Biochemist: Our target is a DUF3848 domain-containing protein: MTLNEKVHYEYERFYLDMMRTSKENIFAHSDEIEAKKMLKKAILNKIKNMNEDEVESLLVEDNLLESAYHFLKEARWDNEAESFHQIVSQWLAALLKTDEV

The starting nanobody, numbered sequentially along its chain, is: QVQLQESGGGSVQAGGSLTLSCAASGYTDDISIMGWFRQAPGKENEGVAAISRYVGVTTYADSVKGRFTISRDNAKDTVYLRMNSLKPEDTAIYYCASRLEENPRFDEWDYWGQGTQVTVSS

Structure prediction before any mutation:
Amino acid sequence: MTLNEKVHYEYERFYLDMMRTSKENIFAHSDEIEAKKMLKKAILNKIKNMNEDEVESLLVEDNLLESAYHFLKEARWDNEAESFHQIVSQWLAALLKTDEV
Amino acid sequence: QVQLQESGGGSVQAGGSLTLSCAASGYTDDISIMGWFRQAPGKENEGVAAISRYVGVTTYADSVKGRFTISRDNAKDTVYLRMNSLKPEDTAIYYCASRLEENPRFDEWDYWGQGTQVTVSS
């Protein structure tokens, strides 16, 4: 599975699972559905310029889209003006850091 | 513009099987999801099954899980709904629908077929 395929899979699984739920539940989650769609687009755009090490680091993550969405919610608590592009850049910088040993 | 054409509907005895087809034509490159909905007399339209374009993720209504299978061909312009173990409550008009990737409304599907009748007798 390529990194593009992984990101598409994560959104498509989330979206189709959401569409199985009631109309009321879908409506209550409309902001999340839209945010995850925009995050998917921003992540896919970033992937175009990633090197092999970055790609491999992201491929091992369980759910990139959920990780990015949780990051977005925390960032927008403090600064709602940031674009999805800026949020994804900050998230990738945080995610791809290597812990010191 | 996308045109959707359903086929394969008809009448069958309970426990029987049918396979519906939906062929998409026109500007199909932007289709992200295709699926099946149904409407029984006096009931609201309900989602039955859907399949995604990019990786082929599927989902089903609980009422049809294990009995119905959605699939698509390698060209990705035709989807199938294989319906097994049919029950009288599956009787409805079945509609094919497609959703474009850039649809701004999450609860709105972009294109719909005319529908095909499925009737399941006791």
């Amino acid at each position: 599975m390529t990194l593009n395929e992984k990101v598409h899979y994560e959104y498509e699984r989330f979206y189709l699972d959401m569409m199985r739920t009631s109309k009321e539940n879908i409506f209550a989650h409309s902001d999340e559905i839209e945010a995850k769609k925009m995050l998917k687009k921003a992540i896919l755009n970033k992937i175009k310029n990633m090197n092999e090490d970055e790609v491999e680091s992201l491929l091992v993550e369980d759910n990139l889209l959920e990780s990015a969405y949780h990051f977005l919610k925390e960032a927008r608590w403090d600064n709602e003006a940031e674009s999805f592009h800026q949020i994804v850049s900050q998230w990738l910088a945080a995610l791809l850091k290597t812990d010191e040993v | 513009q996308v045109q959707l054409q359903e086929s394969g509907g008809g009448s069958v005895q309970a426990g029987g099987s049918l396979t519906l087809s939906c062929a998409a034509s026109g500007y199909t490159d932007d289709i992200s999801i295709m699926g099946w909905f149904r409407q029984a007399p006096g009931k609201e339209n309900e989602g039955v099954a859907a399949i995604s374009r990019y990786v082929g993720v599927t989902t089903y209504a609980d009422s049809v899980k294990g009995r119905f299978t959605i699939s698509r061909d390698n060209a990705k312009d035709t989807v199938y709904l294989r319906m097994n173990s049919l029950k009288p409550e599956d009787t409805a008009i079945y509609y094919c629908a497609s959703r474009l990737e850039e649809n701004p409304r999450f609860d709105e599907w972009d294109y719909w077929g005319q529908g095909t009748q499925v009737t399941v007798s006791s």

Structural biologist: All the structures and binding effects we discuss are computed predictions, not measurements.

Biochemist: The first step edits the nanobody with Y54N/G56S/P104L. True or false: this variant and the parent sequence bind about equally?

Structural biologist: False; predicted binding is worse. In CDR2, Y54 rests against target H8 and makes a backbone hydrogen bond to target E12, while binder G56 and P104 make only glancing contacts. The variant cannot be placed reliably, so the cause is unclear.

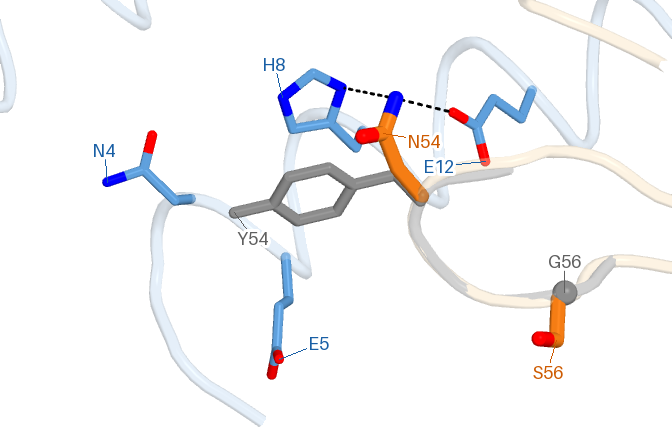
Y54N/G56S near target N4, E5, H8 and E12, with old side chains gray, new ones orange and target residues blue. Only one of the repeated predictions is pictured each time, with dashes for its possible hydrogen bonds; a bond that most other predictions lack is treated as absent in the text.

Biochemist: Is R99K/F106T, in CDR3, worth pursuing?

Structural biologist: Not for binding, which is predicted to be about unchanged, so the parent sequence stays. Lysine keeps the hydrogen bond to target Y15 and adds packing on M19, while the small threonine gives up target S30 and I33. Gain and loss may cancel.

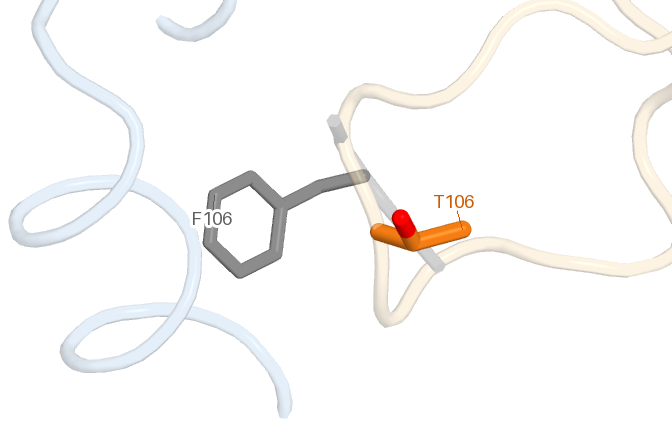
F106T, with the old binder laid onto the new pose.

Biochemist: Is S32T/V55T/E102Y/P104E likely to reinforce the interaction?

Structural biologist: No, it is expected to undermine it. V55 normally lies against target E5 and Y9, and E102 pairs with target K41; the other two positions have little or no contact. Tyrosine cannot keep that salt bridge, but without a trustworthy pose no edit can be singled out.

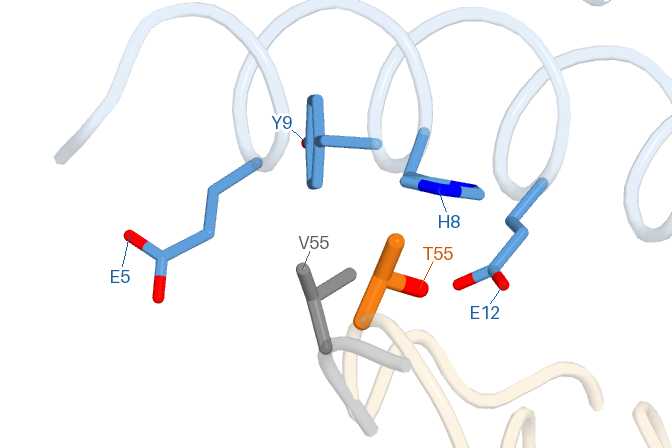
V55T laid onto the earlier pose, near target E5, H8, Y9 and E12.

Biochemist: Would swapping the parent sequence for D29E/F106L improve our hit?

Structural biologist: Yes, a predicted improvement, and both edits carry forward. L106 loses a backbone hydrogen bond to target Y15 but reaches target I26 as well as S30 and I33. Binder E102 also gains a salt bridge to target K37. Position 29 in CDR1 has no lasting contact either way, so leucine may suit this largely nonpolar patch, though its effect isn't isolated.

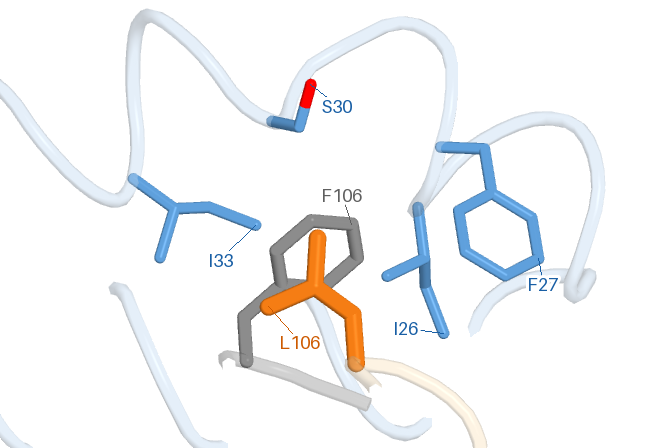
F106L beside target I26, F27, S30 and I33.

Biochemist: Does E102F lose affinity?

Structural biologist: Yes, computed affinity falls. The glutamate forms salt bridges with target K37 and K41, which phenylalanine cannot do. No dependable pose emerges, but those charge pairs probably matter in this version of the loop.

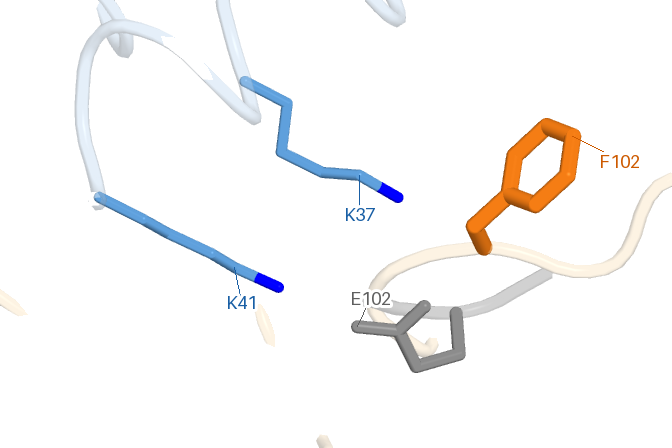
E102F laid onto the earlier pose, near target K37 and K41.

Biochemist: Will the target be bound less tightly after R99I?

Structural biologist: No, more tightly in the model, and the edit is kept. Arginine hydrogen-bonds to and packs against target Y15, whereas isoleucine only grazes Y15 and M19, so its own contacts don't explain the gain. Loop rearrangement might: binder E101 switches from target K40 to K37 and K41, and binder E102 now meets target Y11.

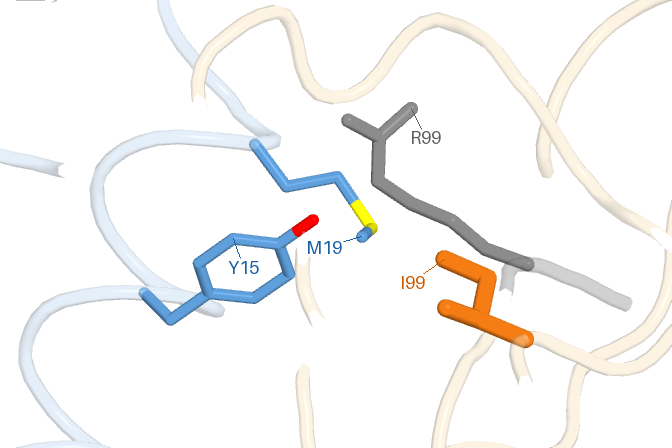
R99I beside target Y15 and M19.

Biochemist: True or false: E102F/P104L/R105P/L106F binds about as well as the parent sequence?

Structural biologist: False; it is predicted to bind better and becomes the parent sequence. F102 lies against target Y11, E12 and Y15, and L104 keeps proline's contacts with target S30 and I33. Where R105 only brushed target I26, P105 covers target Y15, M19 and I26, ground previously held by L106, while F106 meets target F27. A more hydrophobic CDR3 seems to suit this surface. E102F, unfavorable alone earlier, is accommodated among these new neighbors.

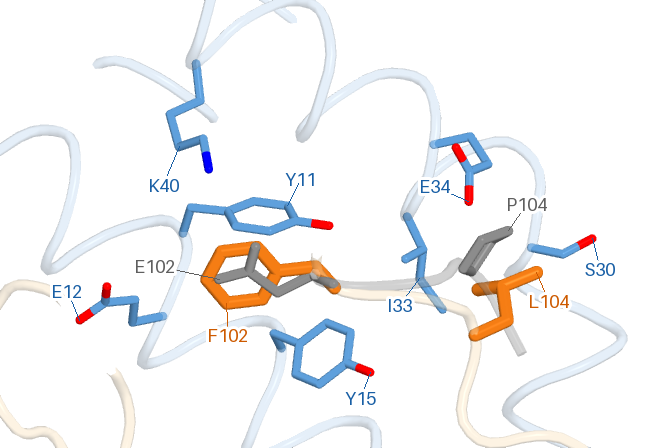
E102F/P104L with target Y11, E12, Y15, S30 and I33.

Biochemist: Is Y54I/G56Y/I99V/E101R worth pursuing?

Structural biologist: No, modelled binding is far worse, with no reliable pose. The edits alter Y54 on target H8 and E12, shorten I99 on target Y15, and add bulk at G56. They also put a positive charge where E101's backbone bonds to target K37. Crowding or repulsion could contribute.

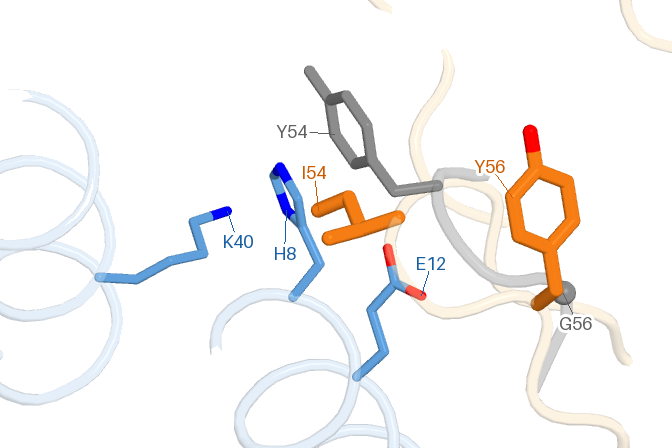
Y54I/G56Y laid onto the earlier pose, with target H8, E12 and K40.

Biochemist: Is V57L/I99L/F102Y likely to strengthen the interaction?

Structural biologist: No, the prediction is weaker binding. Y102 adds a hydrogen bond to target E12 and L99 keeps target Y15, but binder positions 57 and 33 both lose target L16. The new bond may not repay the lost hydrophobic packing.

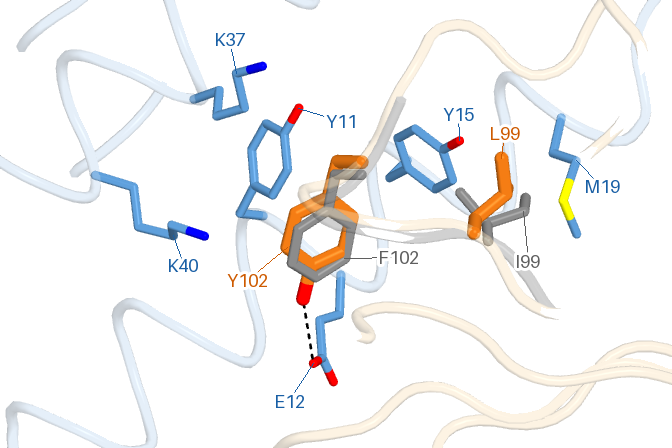
F102Y/I99L near target Y11, E12, Y15 and M19.

Biochemist: Would moving to L100N/D107G improve our hit?

Structural biologist: No, it is a large predicted setback. Position 100 has no stable contact before or after. D107 skims target K23, whereas G107 makes a backbone hydrogen bond to target Y15. The nanobody shifts, and its V55 leaves target E5 and H8. Perhaps the original residues help maintain the loop's shape.

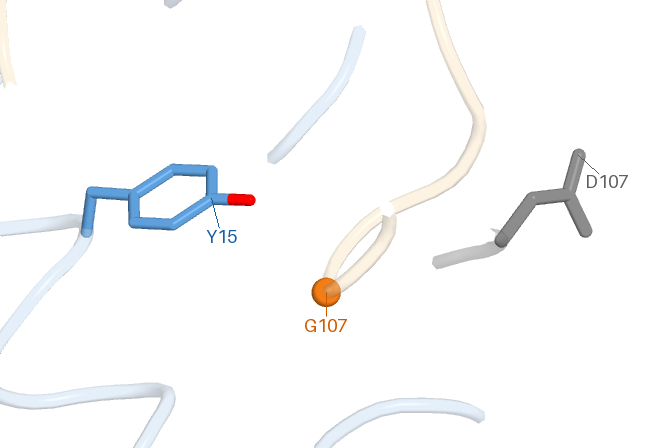
D107G near target Y15, with the old binder laid onto the new pose.

Biochemist: Does R53I/Y54R/F102D lose affinity?

Structural biologist: Yes, a great deal, as computed. Position 53 loses a faint touch on target E12, and R54 keeps target H8 but not E12. D102 abandons target Y11, E12 and Y15 for K37 and K41. Its salt bridge appears a poor exchange for aromatic packing, although CDR2's lost contacts may matter too.

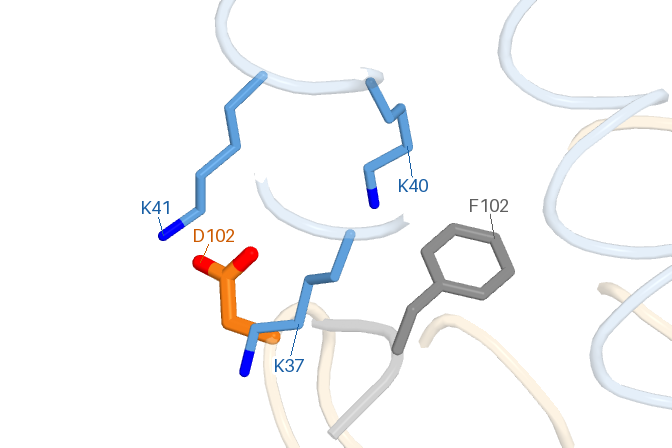
F102D near target K37, K40 and K41, with the old binder laid onto the new pose.

Biochemist: Will the target be held less tightly after S52K/F106L?

Structural biologist: Yes, far less tightly by prediction, and the placement is uncertain. The small S52 hydrogen-bonds to target E12, and F106 leans on target F27. Lysine may be too long despite its complementary charge, and leucine removes an aromatic ring.

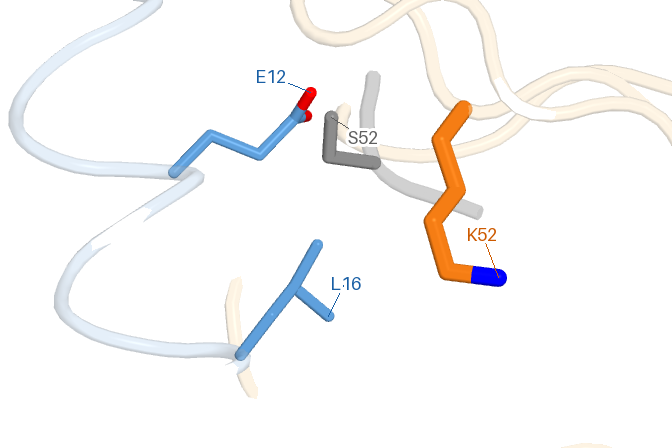
S52K beside target E12 and L16.

Biochemist: True or false: P105W leaves binding about the same?

Structural biologist: False; predicted binding is far worse. Proline nestles against target Y15, M19 and I26, while tryptophan finds no lasting contact and the pose shifts. This single edit suggests that proline's compact shape or backbone constraint matters more than hydrophobic bulk.

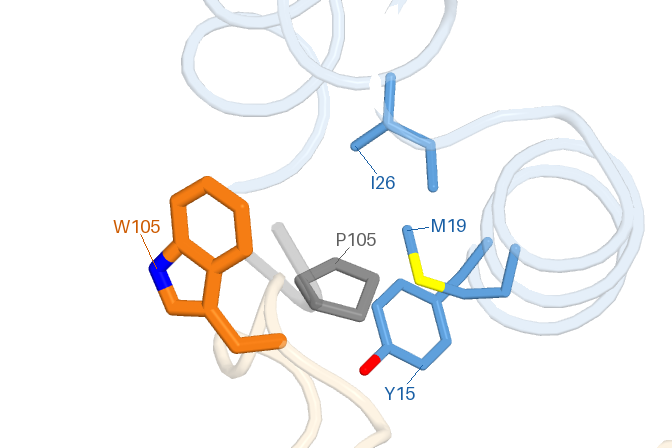
P105W with target Y15, M19 and I26.

Biochemist: Is I33L/R53L/P105H/F106V worth taking further?

Structural biologist: No, it is expected to bind much worse. L33 retains target Y15 and L16, and position 53 has little contact to lose. H105, however, loses proline's packing, and V106 trades target F27 for S30, making CDR3 the likelier source of trouble.

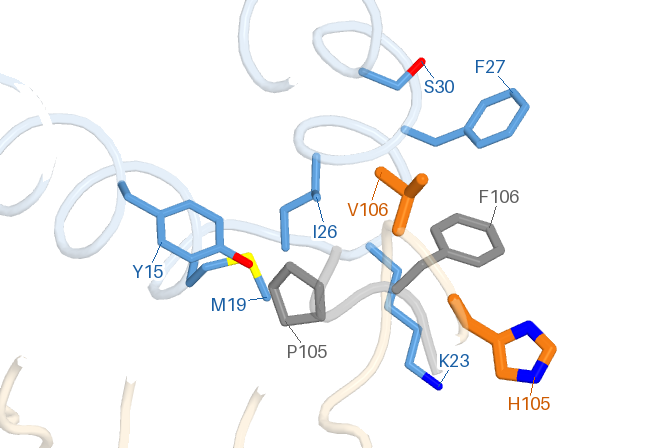
F106V/P105H with target Y15, M19, I26, F27 and S30.

Biochemist: Is V55N/N103T/L104R/P105M likely to reinforce the interaction?

Structural biologist: No, the model has it greatly weakened, with no convincing pose. Polar or charged groups replace V55, on target E5, H8 and Y9, and L104, on target S30 and I33. N103, whose backbone bonds to target Y15, changes too, as does the proline. Any of these could be responsible.

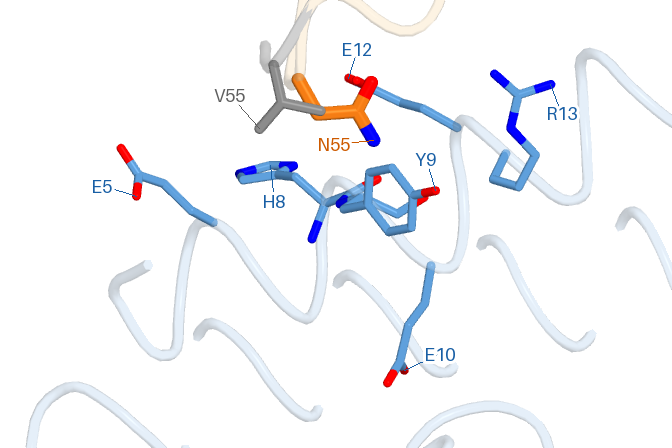
V55N laid onto the earlier pose, near target E5, H8, Y9 and E12.

Biochemist: Would swapping in I33V/Y54Q/F106W improve our hit?

Structural biologist: Yes, predicted binding improves, and all three edits carry forward. V33 keeps target Y15 and L16, Q54 keeps target H8 while releasing E12, and W106 stays on target F27. Binder G47 and D107 gain backbone hydrogen bonds to target R20 and K23, respectively. These bonds or the broader ring may help, but the contributions can't be separated.

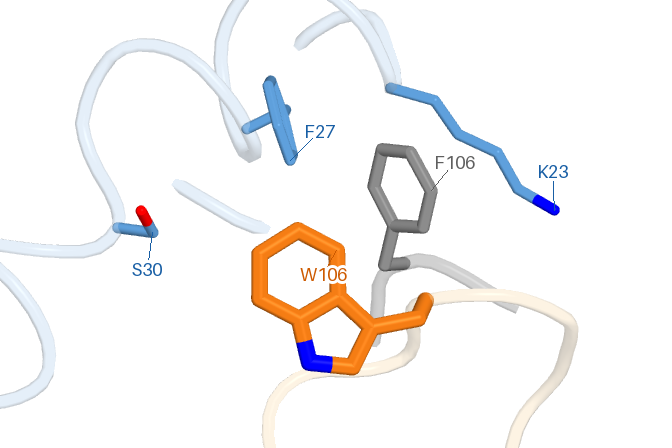
F106W beside target K23, F27 and S30.

Biochemist: Does P105R cost affinity?

Structural biologist: Yes, modelled affinity drops. Proline's packing on target M19 disappears with no steady replacement, as does the bond from binder G47 to target R20. A long, charged side chain seems ill suited to this nonpolar spot.

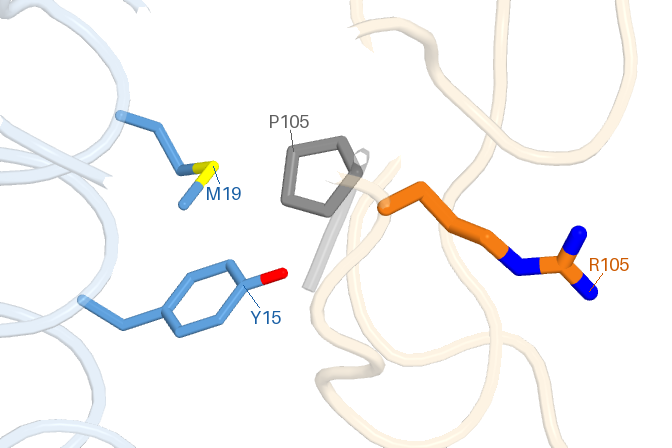
P105R with target Y15 and M19.

Biochemist: Will binding be less tight after G56V/V57F?

Structural biologist: Yes, it is predicted to be far looser. G56 sits just at target E12, and V57 fits among target Y9, E12, R13 and L16. Enlarging both may crowd the helix or strain the loop, though there is no reliable pose to confirm it.

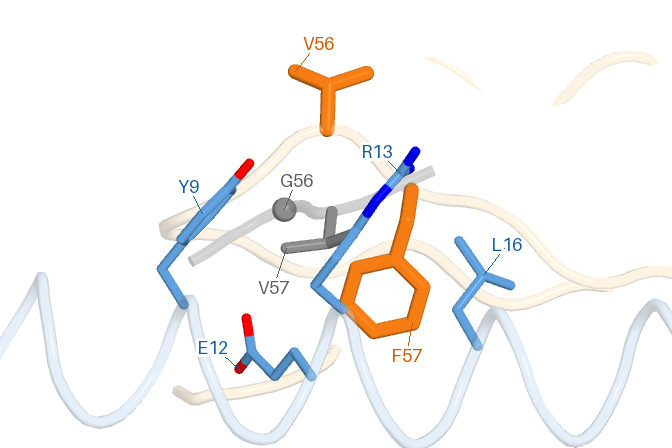
G56V/V57F with target Y9, E12, R13 and L16.

Biochemist: Which design is best overall?

Structural biologist: The one carrying D29E/I33V/Y54Q/R99I/E102F/P104L/R105P/F106W. It has a confidently modelled interface and is predicted to bind far better than the start: QVQLQESGGGSVQAGGSLTLSCAASGYTEDISVMGWFRQAPGKENEGVAAISRQVGVTTYADSVKGRFTISRDNAKDTVYLRMNSLKPEDTAIYYCASILEFNLPWDEWDYWGQGTQVTVSS

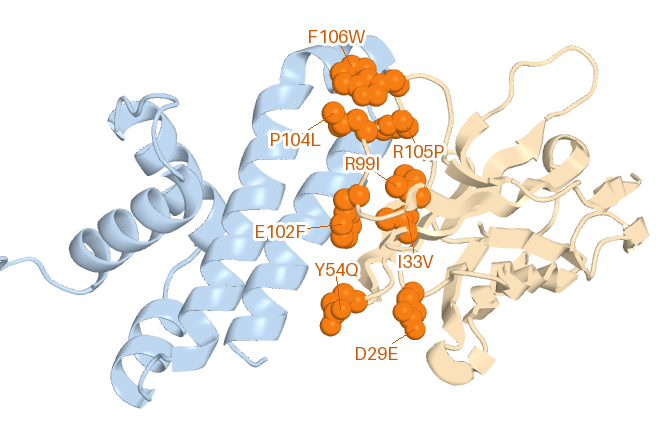
The final complex, with the target pale blue, the binder pale orange and side chains that differ from the start as orange spheres.

Biochemist: So what does this target want from a binder?

Structural biologist: The predictions favor a largely hydrophobic CDR3 against its helices: I99 on target Y15, an aromatic F102 on target Y11 and Y15, L104 on target I33, P105 on target M19, and a large aromatic at 106 on target F27. Single edits support I99 and P105; the rest come from combinations.

Elsewhere they favor compact residues: a small aliphatic at 33 on target Y15 and L16, S52 hydrogen-bonded to target E12, and V55 and V57 flanking G56 against target Y9. Backbone hydrogen bonds to target E12, R13, Y15, R20, K23 and K37 complete the interface.

They disfavor replacing P105 and, less certainly because the edits come in groups, adding bulk at 52, 56 or 57, making 55 polar, or putting charge at 102 or 104 once the loop is hydrophobic.